# Tuning a minibinder against a bacterial glyoxalase-family protein

Target, a bacterial glyoxalase/bleomycin resistance/dioxygenase family protein: MTKMHLSLRVADLERSVEFYRAFFGVEPHKTRPGYVNFLLSQPPLKFAITQHPNPVEAGAGSLDHLGFQVDGTEELEATKRRLKAAGLATFDETNTTCCYAKQDKVWAHDPDGNEWEIYVLTDDLEDDFEHDHAGNELKEGAELIPIQAAHRCCG

Starting minibinder, 68 residues: SEFDREQARQVREARRLVENPSPGNLDRAAAILRDVIRKSTRVTQLTETSFRRFREAKDLLRKARALQ

Modelled complex:
Amino acid sequence: MTKMHLSLRVADLERSVEFYRAFFGVEPHKTRPGYVNFLLSQPPLKFAITQHPNPVEAGAGSLDHLGFQVDGTEELEATKRRLKAAGLATFDETNTTCCYAKQDKVWAHDPDGNEWEIYVLTDDLEDDFEHDHAGNELKEGAELIPIQAAHRCCG
Amino acid sequence: SEFDREQARQVREARRLVENPSPGNLDRAAAILRDVIRKSTRVTQLTETSFRRFREAKDLLRKARALQ
């Protein structure tokens, strides 16, 4: 079976192993001097981290964030509980309207400042507004509501 | 919290420096922003406001480097 492979450079290998052990909820697969990897089956992923002597600087490149789309709300909530129990730096976003769907998600930061997004797509069950083909909200002739400035959207 | 207050102060100062770019201002802004980023990655729980400041700090650092 095909696996995705990701590799990151990290400033402090021990700290990053501690983070990713909790973040993935699995123990490392292989450990060597200056190198650790994790092997996930769902999704199929080989994730490697290597320690480098130069400082790693968040925001320096074109990588904006990393993430997993999970299958359902139960998996997302189990993930949130795991991350909270481990004391990781996280932030929850719930019932966010973005583009054409509602999303529930949790964000985590690794020790080098990379952002990880774990999210589930949900249907719009709570809104009274209709959406067009592009997922924009349709107004019912009320006041002009400035919705465009708040779009964090479409990832 | 004391973290939130200090983060807000640092991001505000760095933002002003990036908005008035000179080599000295951009160097100072980058130093401040690296400190904000380092400290923000070590906080076990971020509020929505502090999370947004953390993202802004990363964006400001990218901008400061692009202006250099």

The binder's third helix lies across target strand residues Phe91, Trp107, His109 and Glu115. Its second helix and the connecting loop reach target loop residues Glu57, Gly87 and Pro111. All structures and binding changes here come from computation on predicted interfaces, not from measurement.

Each mutant is made from, and compared with, the parent sequence, meaning the best design so far. Replacements are always in the binder.

## 1. Phe51Trp and Lys58Asp

What happens when helix 3 receives a larger ring and a charge reversal?

Result: Predicted binding is reduced. In the parent sequence, Phe51 nestles against target Phe91, Trp107 and His109, while Lys58 forms a salt bridge with target Glu115 and a hydrogen bond to the target's Gly113 backbone. The mutant cannot be placed reliably. Aspartate may repel Glu115, or tryptophan may crowd the aromatic patch.

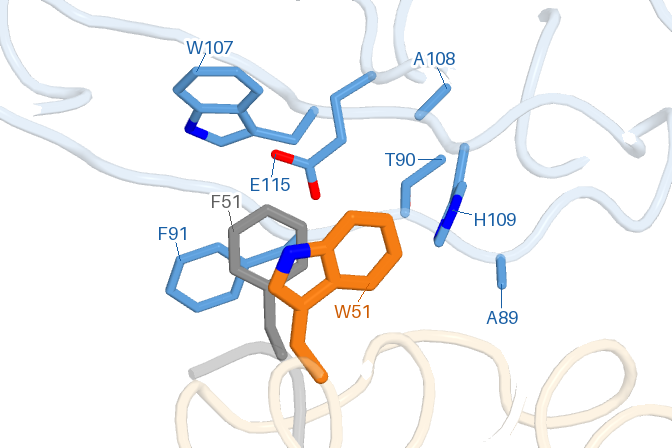
Phe51Trp near target Phe91, Trp107 and His109, with the old side chain gray, the new one orange and target residues blue. Each close-up shows one of several predicted models, with close polar atoms joined by dashes; the text goes by what most predictions agree on, which may be fewer bonds.

## 2. Lys58Gln and Arg65Gln

Can neutral glutamines stand in for these positive side chains on helix 3?

Result: The mutant is predicted to bind more weakly. Lys58 and Arg65 pair with target Glu115 and Glu57, respectively. Glutamine can hydrogen-bond but cannot form salt bridges, so lost charge attraction is a plausible cause, although the new geometry is uncertain.

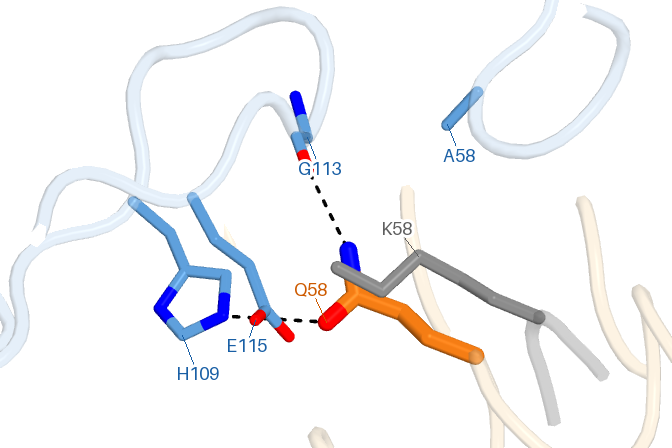
Lys58Gln beside target Gly113 and Glu115.

## 3. Leu46Gln

How does a polar replacement in the connecting loop fare?

Result: Predicted binding is essentially unchanged, and Leu46 stays. Leucine only brushes target Thr90, Phe91 and His109. Glutamine hydrogen-bonds to that histidine, and binder Phe54 gains packing against target Gly113 and Glu115. The cost of stripping water from the amide may offset these gains.

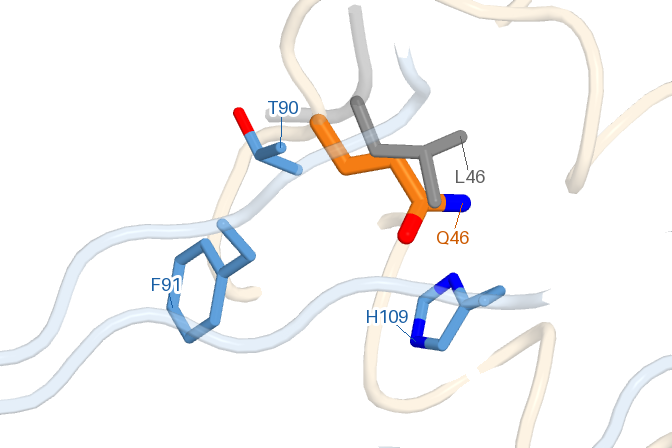
Leu46Gln with target Thr90, Phe91 and His109.

## 4. Phe54His and Arg55Glu

What follows from placing a polar ring and an acid midway along helix 3?

Result: The modelled interface deteriorates. Phe54 originally rests on target His109, and Arg55 lies against target Trp107 while pairing with target Glu115. No dependable arrangement emerges for the mutant. Glutamate could turn attraction into repulsion, but histidine's less hydrophobic ring may also contribute.

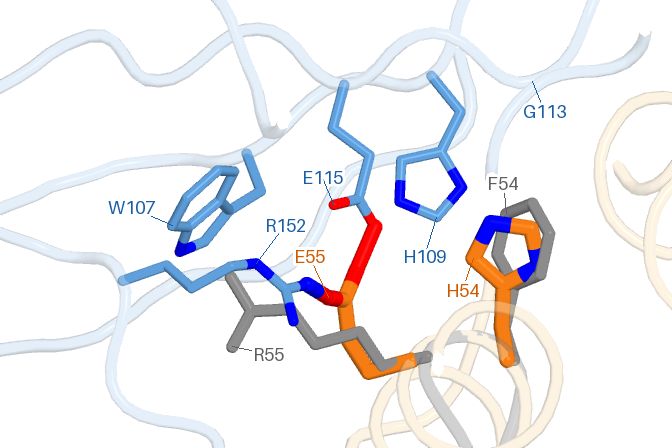
Phe54His and Arg55Glu near target Trp107, His109 and Glu115.

## 5. Glu48Tyr and Lys58Tyr

How does helix 3 respond when tyrosines replace these charged residues?

Result: Weaker binding is predicted. Glu48 contacts target Phe91, a reasonable partner for an aromatic ring, but Tyr58 cannot reproduce lysine's salt bridge to target Glu115. That loss may dominate, though the mutant's contacts are unresolved.

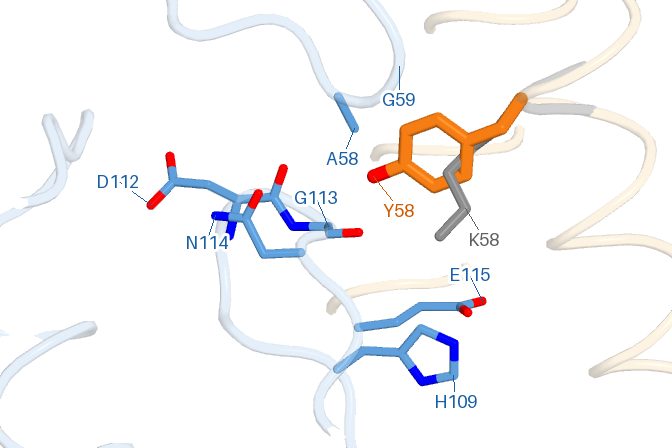
Lys58Tyr, overlaid on the earlier design's pose, near target Gly113 and Glu115.

## 6. Glu48Val and Lys58Ile

What about branched hydrophobic side chains at the same positions?

Result: Predicted binding is again reduced. The replacements alter the side chains facing target Phe91 and Glu115, and where they settle is unclear. Besides removing the charge at position 58, they introduce beta branching, which generally suits helices poorly.

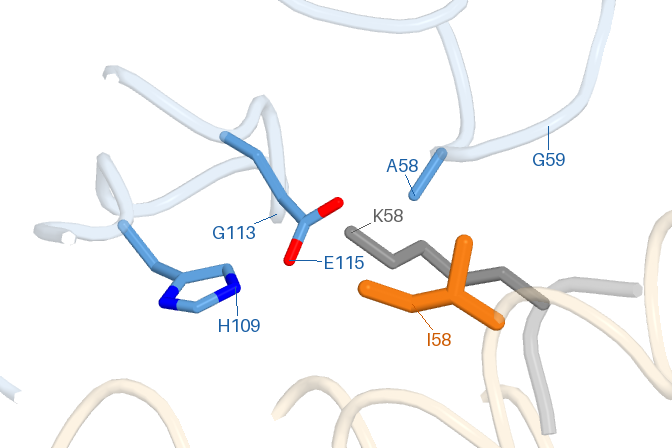
Lys58Ile with target His109, Gly113 and Glu115.

## 7. Thr44Ile and Thr47Leu

What is the effect of making the loop bulkier and more hydrophobic?

Result: This mutant is expected to bind more weakly. Thr44 sits against target Gly87, while Thr47 grazes target Phe91. Larger side chains might hinder the loop's approach, but without a trustworthy structure the contacts cannot settle the cause.

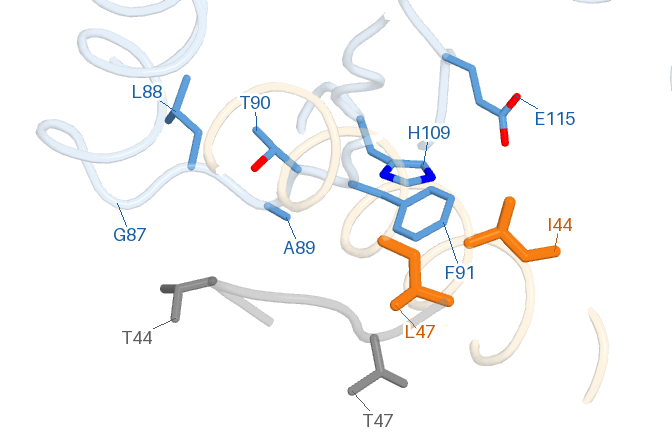
Thr44Ile and Thr47Leu, overlaid on the earlier design's pose, near target Gly87 and Phe91.

## 8. Lys58Arg

Does it matter which positive side chain occupies position 58?

Result: Predicted binding stays about the same, so lysine remains. Arginine preserves the interactions with target Glu115 and Gly113 and adds a hydrogen bond to the target's Asp64 backbone. Binder Leu46 also gains a backbone hydrogen bond with target Thr90. Alongside the earlier paired replacements, this suggests that charge matters more here than extra hydrogen bonding.

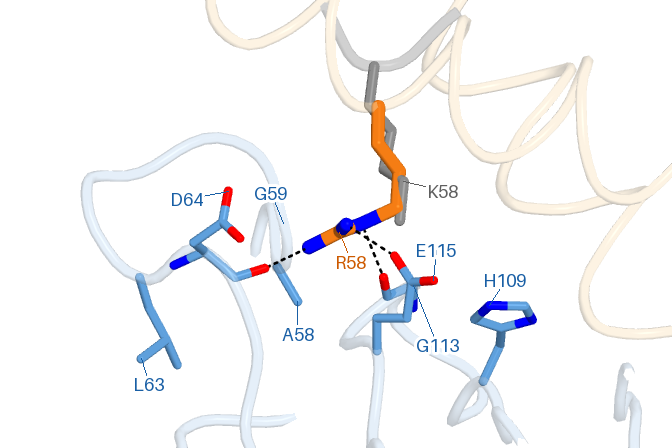
Lys58Arg among target Asp64, Gly113 and Glu115.

## 9. Arg42Ile

What happens when this loop arginine becomes hydrophobic?

Result: There is no appreciable change in predicted binding, and the starting design is still the parent sequence. Arg42 lies near target Arg15, so isoleucine should remove some repulsion. Its placement is uncertain, leaving the lack of benefit unexplained.

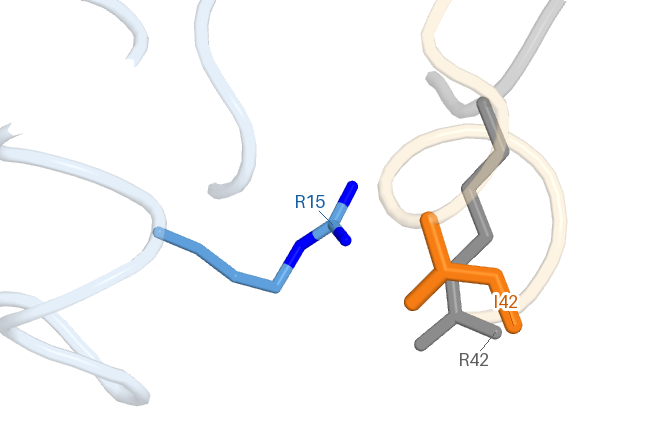
Arg42Ile near target Arg15.

## 10. Arg42Tyr and Lys58Tyr

How do tyrosines fare in place of positive residues in both the loop and helix 3?

Result: The modelled interface deteriorates. The pair removes a like charge near target Arg15 but also the salt bridge to target Glu115, and the new contacts cannot be assigned. Every mutant lacking a positive residue at 58 has fared worse, although each carries another replacement.

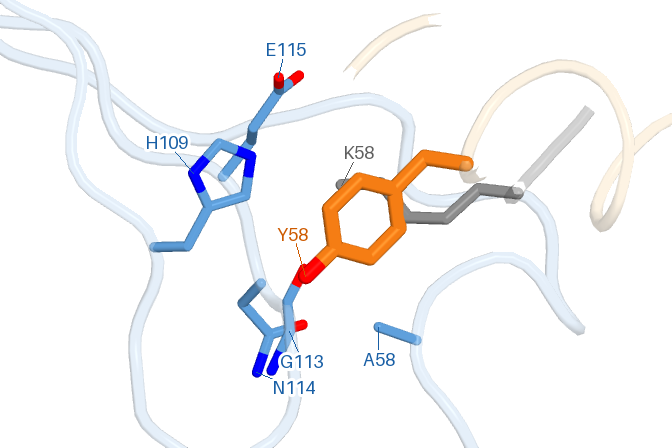
Lys58Tyr beside target His109, Gly113 and Glu115.

## 11. Thr44Gly

What does removing a loop side chain altogether do?

Result: Predicted binding is improved, and Gly44 enters the parent sequence. Threonine's packing against target Gly87 gives way to light contact along target residues 87–90. Nearby, binder Thr41 meets target Asp110, binder Gln45 hydrogen-bonds to target Asp92, and the backbones of binder Leu46 and target Thr90 form a hydrogen bond. Glycine's small size and conformational freedom probably let its neighbours settle closer.

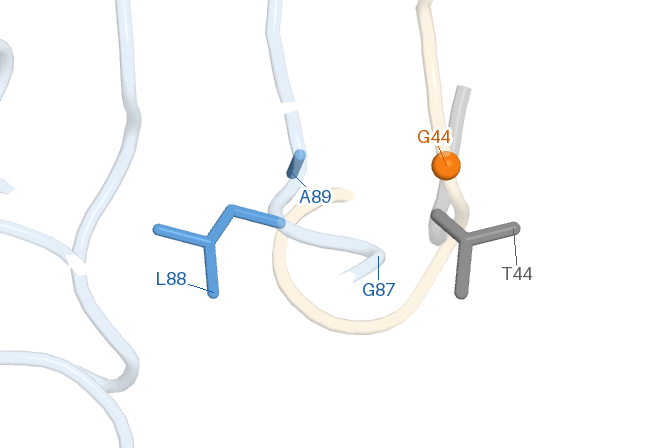
Thr44Gly alongside target Gly87, Leu88 and Ala89.

## 12. Thr41Val and Lys58Arg

What comes of exchanging a hydroxyl for a methyl in helix 2 while placing arginine at 58?

Result: The mutant is predicted to bind far more tightly, and both replacements carry forward. Thr41 contacts target Asp110 and Pro111, hydrogen-bonding to the proline's backbone. Val41 lies against target Phe19 and Pro111, and its backbone bonds to that of target Ala89. Arg58 retains the bonds to target Gly113 and Glu115.

Binder Arg42 also leaves target Arg15 and bonds to the target's Ala86 backbone, while binder Arg38 comes alongside Arg15. Since Lys58Arg alone made little difference, valine's hydrophobic fit is the likelier cause, but valine is never tested separately.

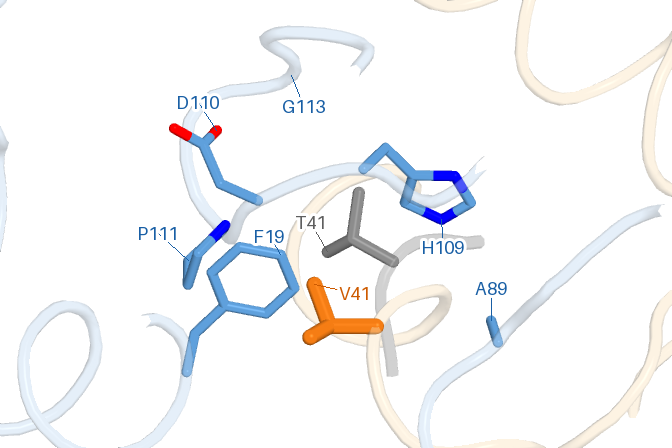
Thr41Val with target Phe19, Ala89 and Pro111.

## 13. Arg42Tyr

How does tyrosine at 42 perform as a single replacement in the present loop?

Result: The modelled interface improves, and Tyr42 is kept. By now Arg42 forms a salt bridge with target Glu18, touches target Leu88 and bonds to the target's Ala86 backbone. Tyrosine instead packs against Glu18 and Leu88 and hydrogen-bonds to the target's Phe19 backbone. Binder Ser40 gains a hydrogen bond to target His109. A broad ring with a polar tip may offer what isoleucine could not, though that replacement was made in a different parent sequence.

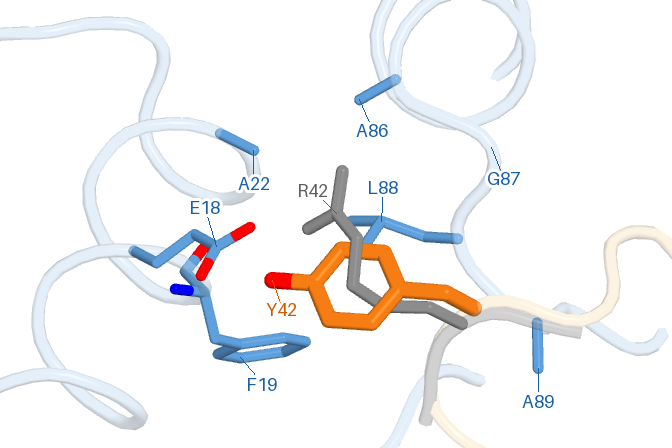
Arg42Tyr among target Glu18, Phe19 and Leu88.

## 14. Arg38Asp

What does reversing this charge on helix 2 do?

Result: Predicted binding is sharply reduced. Arg38 lies against target Arg15 despite their like charges, and aspartate makes a salt bridge there. Several other contacts appear, but binder Ser40 loses its bond to target His109 and binder Phe54 loses its packing with target Glu115. These losses may outweigh the new charge pair, although the contacts do not fully explain so large a drop.

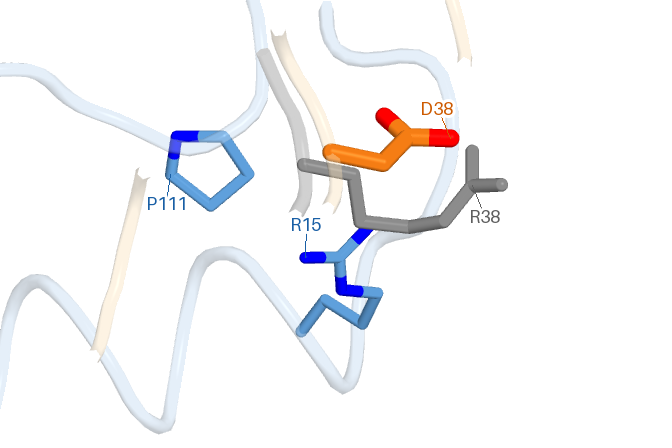
Arg38Asp near target Arg15 and Pro111.

## 15. Ser40Leu

What if this small polar residue on helix 2 becomes leucine?

Result: Much weaker binding is predicted. Serine hydrogen-bonds to target His109, whereas leucine merely skims target Ala89. The backbone bond that Gly44 makes with target Gly87 in the parent sequence also disappears. Added packing by binder Leu46 and Phe51 apparently cannot compensate for these polar links.

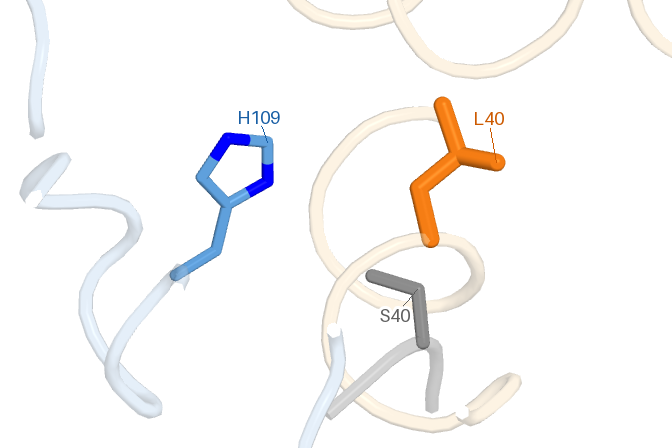
Ser40Leu beside target His109.

## 16. Tyr42Ala and Val43Thr

What follows from trimming position 42 and making its loop neighbour polar?

Result: The modelled interface deteriorates greatly. Tyr42 engages target Glu18, Phe19 and Leu88, while Val43 has only glancing contact with target Gly87 and Ala89. Neither new residue maintains contact. Binder Ser40 and Val41 also lose their respective links to target His109 and Phe19. Removing the ring is probably the larger problem, though the replacements are not separated.

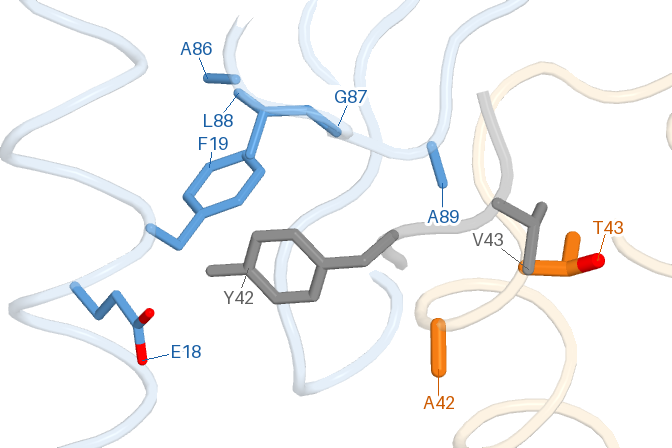
Tyr42Ala and Val43Thr near target Glu18, Phe19 and Leu88.

## What this target wants from a binder

The best design is mutant 13, which carries Thr41Val, Arg42Tyr, Thr44Gly and Lys58Arg. Its interface is modelled with confidence, and it is predicted to bind far more tightly than the starting design.

Final sequence: SEFDREQARQVREARRLVENPSPGNLDRAAAILRDVIRKSVYVGQLTETSFRRFREARDLLRKARALQ

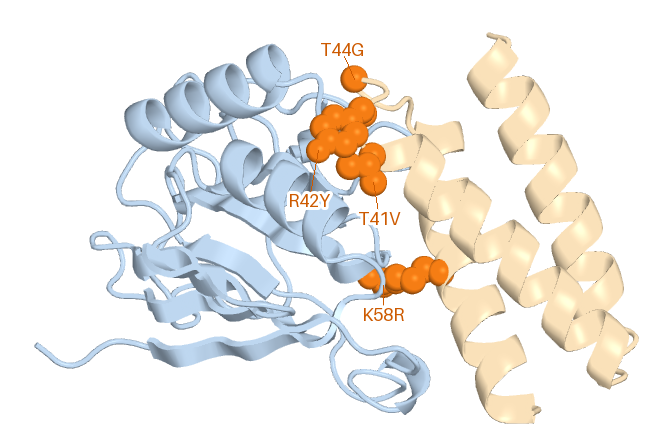
The final complex, with the target pale blue, the binder pale orange and side chains that differ from the start as orange spheres.

On helix 3, the predictions favor keeping aromatic Phe51 against target Phe91 and Trp107, aromatic Phe54 against target His109, and positive side chains at 55 and 58 beside target Glu115. This evidence comes mostly from paired replacements.

Where helix 2 meets the loop, they favor a small hydrogen-bonding serine at 40, a compact hydrophobic valine at 41 against target Phe19 and Pro111, and tyrosine at 42 against target Glu18 and Leu88. Glycine at 44 appears to help the loop make backbone hydrogen bonds with the target.

The predictions argue against removing the positive charges facing target Glu115, adding bulk at binder positions 40 or 44, or trimming Tyr42. They also favor keeping binder Arg38 over aspartate, even though aspartate offers a salt bridge to target Arg15.